A lysine on a loop, followed directly by two glycines, was the most distinctive residue of this site on a DUF695 domain-containing protein from Bacteroidota. Glycines have no side chain, so they leave the backbone open to a partner. The binder was an 89-residue miniprotein. All structures and binding outcomes here were computed, and none was measured.

Target sequence: MEELYVNREIRETLIDLAVENKTITFSRLNTGSDTGYNFQIPSDRDEFYEDLEAISLSEVKNGRPPLSSLVVYKGGSSSKPILEGFYDMCEELYDLSPETTKPNSKFLKSLQLKCHEYWKITDNFREFGPKNR

Starting binder: SLSAEQQAVLDSMTGAELKIFVDYLEKILASEKDNNEELYQEFLAKLEAVMPPEKFERLFKIIEDMIIDAEMTQPDLSGLRALVEKYGQ

Backbone model:
Amino acid sequence: MEELYVNREIRETLIDLAVENKTITFSRLNTGSDTGYNFQIPSDRDEFYEDLEAISLSEVKNGRPPLSSLVVYKGGSSSKPILEGFYDMCEELYDLSPETTKPNSKFLKSLQLKCHEYWKITDNFREFGPKNR
Amino acid sequence: SLSAEQQAVLDSMTGAELKIFVDYLEKILASEKDNNEELYQEFLAKLEAVMPPEKFERLFKIIEDMIIDAEMTQPDLSGLRALVEKYGQ
């Protein structure tokens, strides 16, 4: 089986936010998904980033938008995605040129919009979203 | 705790630059909002007004990383505030 391990609580939190036209900060997602990660511990930060990467990679491989685009820094640039290498991932998975995926807030916001549009479609939510909603 | 590179950036800041940076960190850590774009743009404008362009270009990535680290770890800023009091004149 080549499917990545996906943290369901984080994924479902992000899907709910997509439906509500919202983004979320890194710290609030961690707390709100009850991960138990303590960001004072570097390996916990690494594991959190790995969880987000796995979620986005799984979504894009299945033709769905990258949910990690909804995760933002409270005190950072609107052009900076939470995942390091996010633009490289998009370049590879969407077969885009480096100029197309060059870091900019417009591209990142377009992916956020795709998340909002995708998950507001009832059939998508019913088939691929949280089951107890 | 700061890396040696991060500490070198702080040591290179003028008092005005340091005050702008620490003021921003305090505001962001205290903010209950997820979207602080207005505060961020205000911070950038203030910093660019006092920091030479070539210095800004050279240091910005590390400054950005320090802001991100602060959001993640929620540090006590009293040490940095003390530095502002000492060098921010």
């Amino acid at each position: 089986m080549e499917e990545l391990y996906v943290n369901r609580e984080i994924r479902e939190t992000l899907i709910d936010l997509a439906v509500e036209n919202k983004t979320i900060t890194f710290s609030r997602l961690n707390t709100g998904s009850d991960t138990g990660y303590n960001f004072q511990i570097p390996s916990d930060r690494d594991e959190f980033y790995e969880d987000l990467e796995a979620i986005s990679l799984s979504e894009v491989k299945n033709g769905r938008p990258p949910l990690s685009s909804l995760v933002v820094y409270k005190g950072g640039s609107s052009s900076k995605p939470i995942l390091e290498g996010f633009y490289d991932m998009c370049e590879e998975l969407y077969d885009l040129s480096p100029e197309t995926t060059k870091p900019n807030s417009k591209f990142l916001k377009s992916l956020q919009l795709k998340c909002h549009e995708y998950w507001k479609i009832t059939d998508n939510f019913r088939e691929f979203g949280p089951k107890n909603r | 705790s700061l890396s040696a590179e991060q500490q070198a950036v702080l040591d290179s800041m003028t008092g005005a630059e340091l005050k702008i940076f620490v003021d921003y960190l305090e505001k962001i850590l205290a903010s209950e909002k997820d979207n602080n774009e207005e505060l961020y743009q205000e911070f950038l404008a203030k910093l660019e007004a006092v920091m030479p362009p070539e210095k800004f270009e050279r240091l910005f990535k590390i400054i950005e990383d320090m802001i991100i680290d602060a959001e993640m770890t929620q540090p006590d800023l009293s040490g940095l505030r003390a530095l502002v009091e000492k060098y921010g004149q």

Each step mutated the parent sequence, meaning the best binder so far, and was compared with it.

## Step 1: Position 40

Modelling Tyr40 to Asp suggested much poorer binding. In the binder's third helix, Tyr40 had rested against target Gly76 and Ser77. A broad ring can cover such a stretch of backbone, which a short, charged aspartate probably could not. The variant had no reliable placement on the target and was dropped.

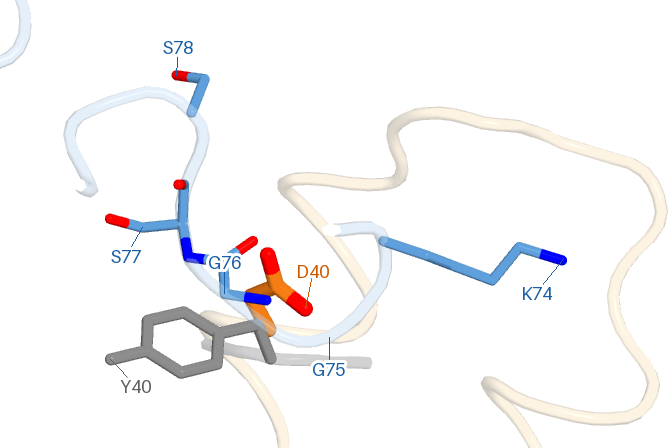
Tyr40 to Asp beside target Gly76 and Ser77, with the old side chain in gray, the new one in orange and target residues in blue. Only one of the repeated predictions is pictured each time, with dashes for its possible hydrogen bonds; a bond that most other predictions lack is treated as absent in the text.

## Step 2: Positions 24, 33 and 34

The variant with Tyr24 to Gln, Lys33 to Phe and Asp34 to Asn was predicted to lose much of its affinity. Tyr24, in the second helix, had hydrogen-bonded to the backbone of target Gly75. In the following loop, Lys33 had only grazed the target, while Asp34 formed a salt bridge with target Arg28. Losing the ring or the charge could have mattered, but no dependable complex emerged, and the parent stayed.

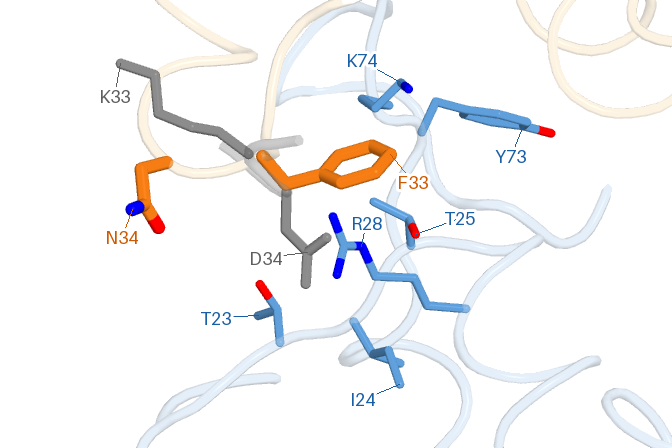
Asp34 to Asn and Lys33 to Phe, laid onto the earlier pose near target Thr25, Arg28 and Lys74.

## Step 3: Position 75

Next came Pro75 to Ala, and predicted affinity improved. In the loop after the fourth helix, proline had made no lasting contact, whereas alanine settled against target Ser27. Elsewhere, binder Glu37 gained a hydrogen bond to target Ser77, and binder Tyr24 switched its bond from target Gly75 to Gly76. Removing proline's rigid ring may have let the binder seat itself better. This variant became the parent sequence.

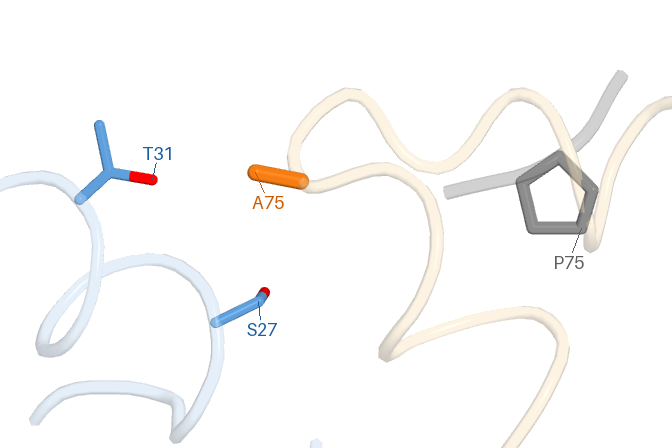
Pro75 to Ala near target Ser27 and Thr31, with the old binder laid onto the new pose.

## Step 4: Positions 33 and 77

Against the parent, the variant with Lys33 to Ala and Leu77 to Phe ranked about equally for predicted binding. Binder position 33 lost its backbone hydrogen bond to target Lys74. The larger ring at loop position 77 kept leucine's contact with that lysine and also reached target Thr25 and Arg28. A gain and a loss may have cancelled, or neither mattered much. The parent was retained.

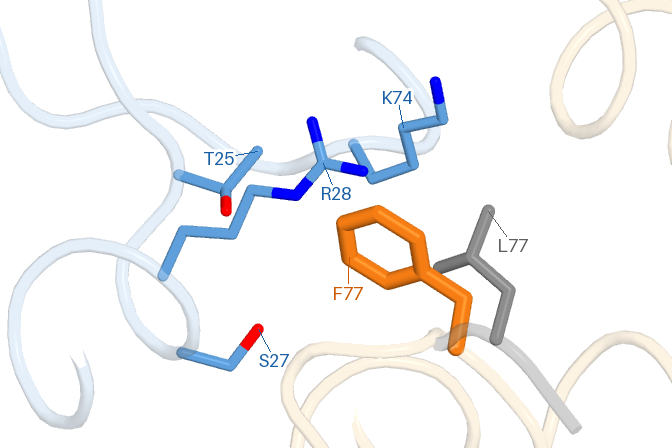
Leu77 to Phe beside target Thr25, Arg28 and Lys74.

## Step 5: Positions 37, 64 and 68

Computed binding after Glu37 to Tyr, Glu64 to His and Ile68 to Asp was far weaker. Both glutamates had hydrogen-bonded to the serines of the target loop, and Ile68, in the fourth helix, had leaned on target Tyr73 and Lys80. The variant exchanged two carboxylates for rings and put a charge at a hydrophobic contact. Any of these could explain its uncertain placement, and none was kept.

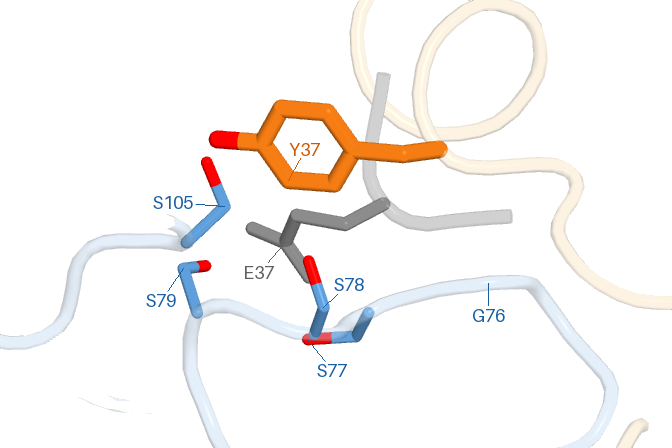
Glu37 to Tyr near target Ser77, Ser78 and Ser105.

## Step 6: Positions 28 and 71

Modelling Ile28 to Gln with Glu71 to Asp pointed to much poorer binding. Ile28, in the second helix, had packed against target Lys74 and Gly75, while Glu71, in the fourth, hydrogen-bonded to their backbone. Glutamine is more polar than isoleucine, and aspartate, one carbon shorter than glutamate, may not have reached. No trustworthy complex was available to separate the effects, and the pair was discarded.

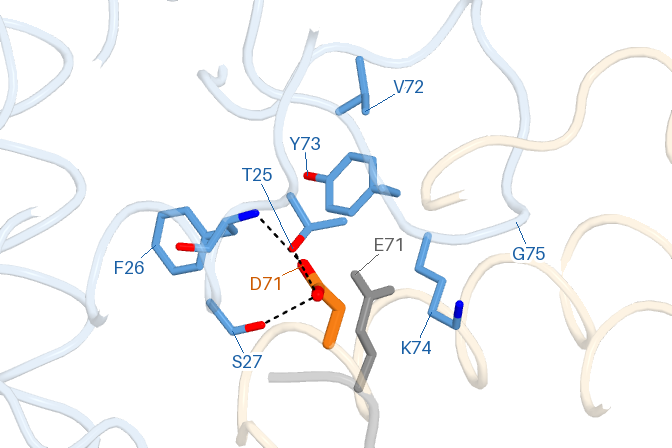
Glu71 to Asp beside target Tyr73, Lys74 and Gly75.

## Step 7: Position 72

The Met72 to Trp variant was expected to lose a great deal of affinity. From the fourth helix, Met72 had reached into a pocket of target Phe26, Phe39, Arg45, Tyr49 and Tyr73. Flexible methionine can adapt to aromatic walls, whereas tryptophan was probably too bulky and rigid. The variant found no convincing position, so methionine stayed.

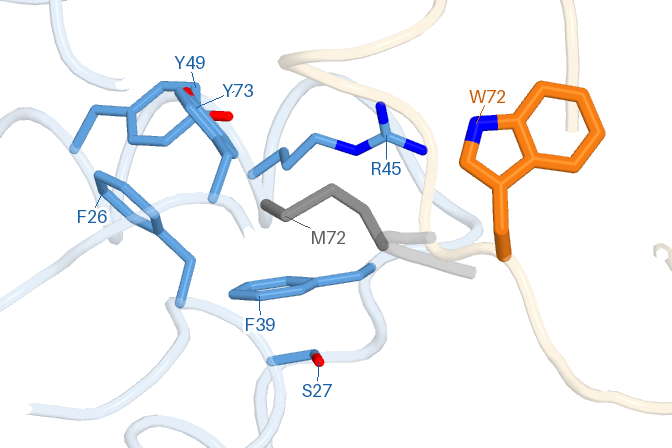
Met72 to Trp, laid onto the earlier pose among target Phe26, Phe39, Arg45, Tyr49 and Tyr73.

## Step 8: Positions 28, 73 and 77

Ile28 to Leu, Thr73 to Glu and Leu77 to Phe came together, and predicted affinity improved. Leu28 preserved the packing on target Lys74 and Gly75 and added a backbone hydrogen bond to the lysine. Glu73 touched target Gln40, as threonine had, and Phe77 lay against target Arg28 as well as Lys74. Binder Asn35 and Asn36 also gained bonds to the target loop's backbone. A closer fit around the lysine was plausible, though no single mutation could be credited. All three entered the parent sequence.

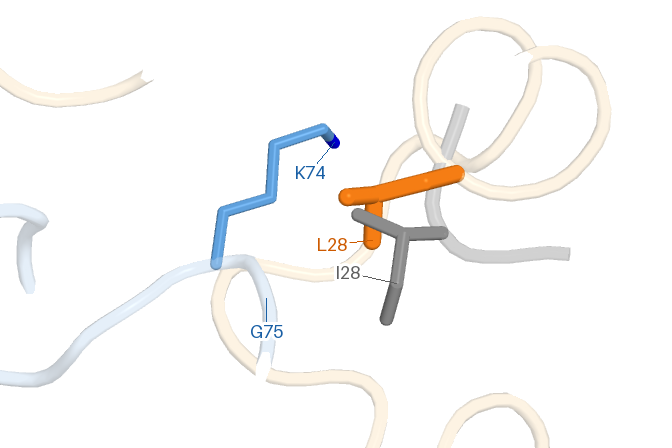
Ile28 to Leu beside target Lys74 and Gly75.

## Step 9: Positions 28 and 35

Compared with this parent, the variant with Leu28 to Ser and Asn35 to Tyr ranked far lower for predicted binding. Serine offered little to replace leucine's packing on target Lys74 and Gly75. In the binder's loop, Asn35 had fitted against target Val72 and Ser78 and bonded to the Tyr73 backbone, where a ring may have been too large. The complex was too uncertain to tell, and both were dropped.

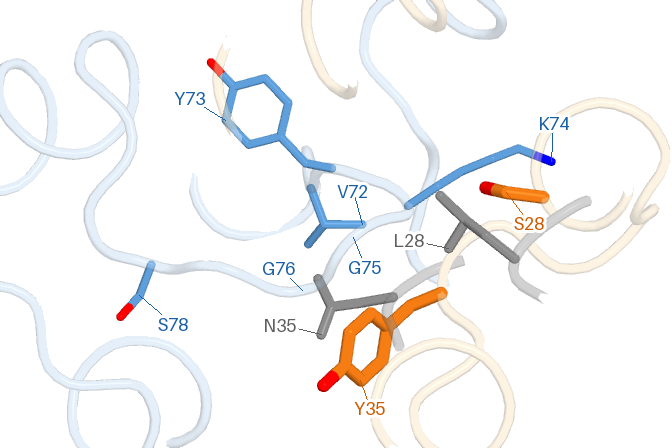
Asn35 to Tyr and Leu28 to Ser along the target loop from Val72 to Ser78.

## Step 10: Position 67

Predicted binding after Ile67 to Glu was much weaker. Ile67, in the fourth helix, had only brushed target Gly75 and Gly76. Glutamate formed a salt bridge with target Lys80, but the binder shifted, and its Tyr24, Lys33 and Asp34 lost hydrogen bonds. The new charge pair apparently did not repay that disturbance, and isoleucine remained.

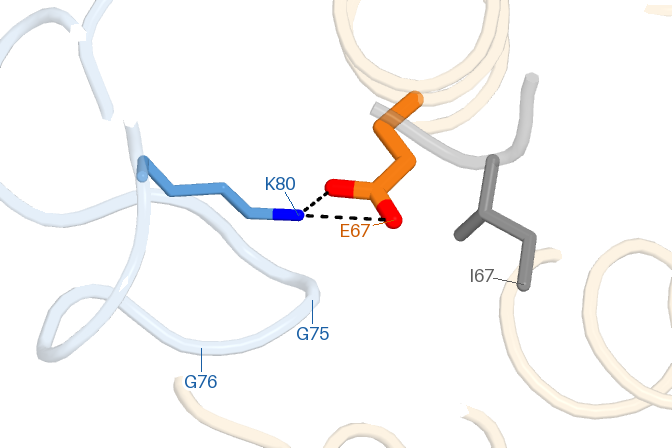
Ile67 to Glu near target Gly75, Gly76 and Lys80.

## Step 11: Positions 27 and 74

Modelling Lys27 to Arg with Gln74 to Asp suggested better binding. Neither residue at binder position 27, in the second helix, kept contact with the target. Loop residue Gln74 had skimmed target Ser27 and Gln40, and Asp74 made a backbone hydrogen bond to Ser27, while binder Glu73 left target Gln40. The new bond may have helped, but its effect was not isolated. Both mutations were carried forward.

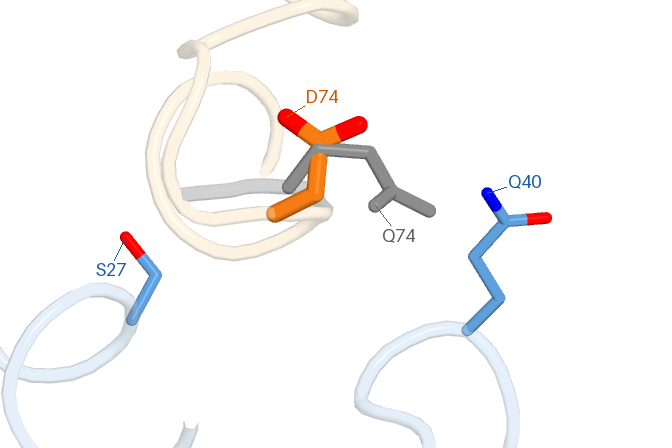
Gln74 to Asp beside target Ser27 and Gln40.

## Step 12: Positions 28, 68 and 72

The variant with Leu28 to Lys, Ile68 to Leu and Met72 to Val was predicted to lose affinity sharply. Lysine put a positive charge where leucine had touched target Lys74, Leu68 reshaped the contact with target Tyr73 and Lys80, and valine was perhaps too short for the aromatic pocket. With no reliable structure these remained conjectures, and the parent stood.

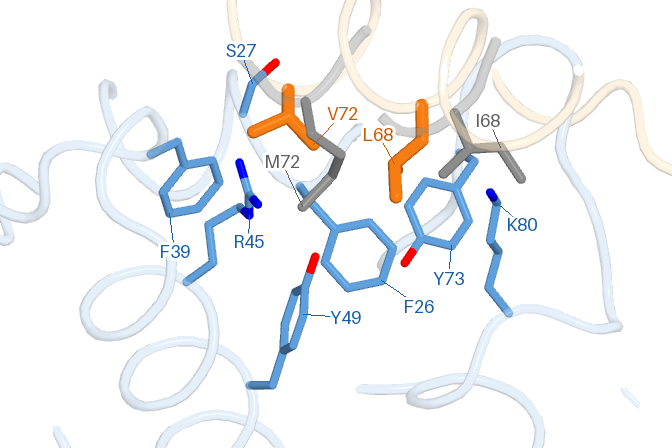
Met72 to Val and Ile68 to Leu near target Phe26, Phe39, Tyr49, Tyr73 and Lys80.

## Step 13: Position 28

Leu28 to Asn was tried alone, and predicted affinity worsened greatly. Asparagine kept the backbone bond and packing with target Lys74 but lost Gly75. Binder Lys33 and Asp34 also lost hydrogen bonds, although salt bridges formed elsewhere. Together with the glutamine, serine and lysine variants, this suggested a need for hydrophobic bulk here. Leucine was kept.

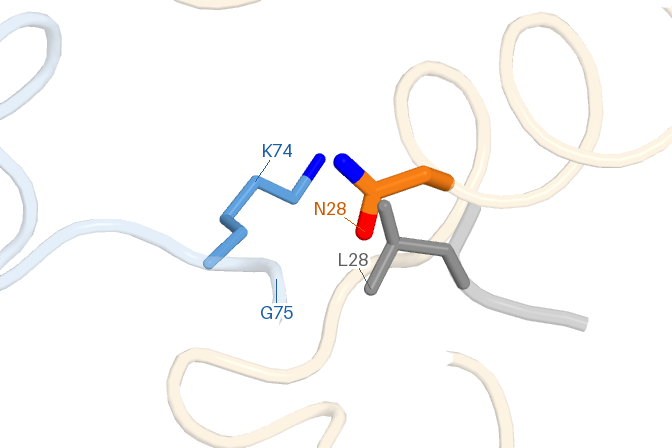
Leu28 to Asn beside target Lys74 and Gly75.

## Step 14: Position 75

Set against the parent, the Ala75 to Pro variant ranked lower for predicted binding. By now alanine touched target Arg28 and Thr31 and made a backbone bond to the arginine. Proline held none of these contacts, and binder Asp74 lost its bond to target Ser27. As in step 3, proline seemed to constrain this loop, and alanine stayed.

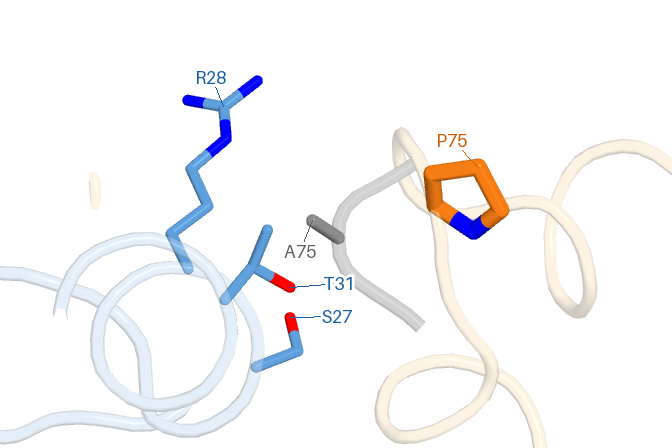
Ala75 to Pro near target Ser27, Arg28 and Thr31.

## Step 15: Position 71

Computed binding after Glu71 to Arg was far weaker, with no credible placement. Glutamate had accepted hydrogen bonds from the backbone of target Lys74 and Gly75. Arginine's side chain donates such bonds instead, and its charge would probably repel the lysine. The mutation was rejected.

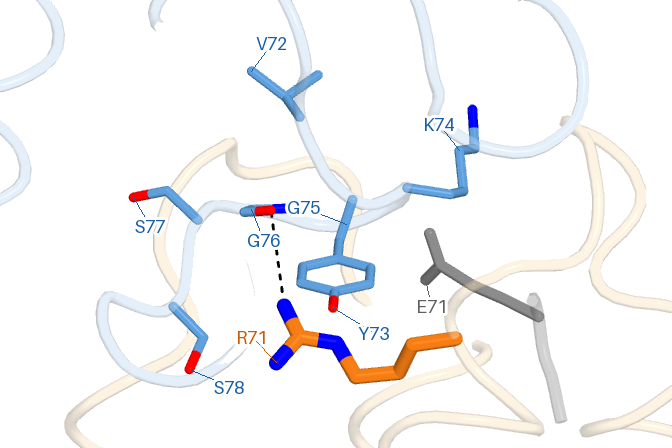
Glu71 to Arg beside target Tyr73, Lys74 and Gly75.

## Step 16: Positions 69 and 75

Modelling Asp69 to Ala with Ala75 to Pro indicated poorer binding. In the fourth helix, position 69 lost its salt bridge and backbone bond to target Arg45. This time proline kept the contacts with target Arg28 and Thr31, so lost contacts at position 75 could not explain the result. Since proline alone had also ranked lower, the cost of removing Asp69 stayed unclear. The parent was unchanged.

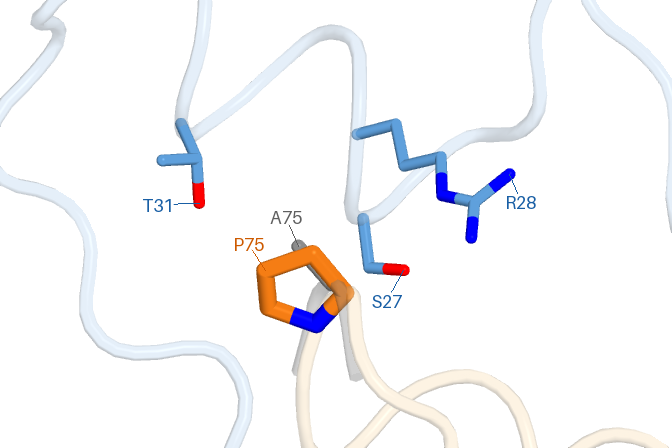
Ala75 to Pro beside target Ser27, Arg28 and Thr31.

## What the target wanted

The best design, from step 11, carried Lys27 to Arg, Ile28 to Leu, Thr73 to Glu, Gln74 to Asp, Pro75 to Ala and Leu77 to Phe. Its interface was modelled with confidence, and it was predicted to bind far better than the starting binder.

Final binder: SLSAEQQAVLDSMTGAELKIFVDYLERLLASEKDNNEELYQEFLAKLEAVMPPEKFERLFKIIEDMIIDAEMEDADFSGLRALVEKYGQ

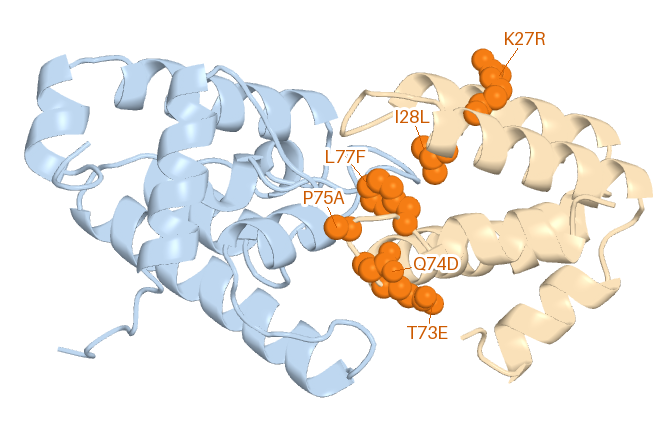
The whole final complex, with the target in pale blue, the binder in pale orange and side chains that differ from the start as orange spheres.

The predictions favored a binder that enclosed the target's loop at Lys74, Gly75 and Gly76. On the binder, this meant a hydrophobic residue such as leucine at 28, a tyrosine ring at 40, and glutamate at 71 to bond with the target's backbone. Flexible methionine at 72 suited the aromatic pocket, and alanine was preferred at 75. Binder Tyr24, Asp34, Asn35, Glu37, Glu64, Ile68, Asp69 and Phe77 added polar bonds and packing, but were changed only in combinations, so their individual worth was less certain.

The predictions disfavored polar residues at binder position 28, aspartate at 40, arginine at 71, tryptophan at 72 and proline at 75. They also argued against glutamate at 67, where a new salt bridge came at the expense of the fit around the target's loop.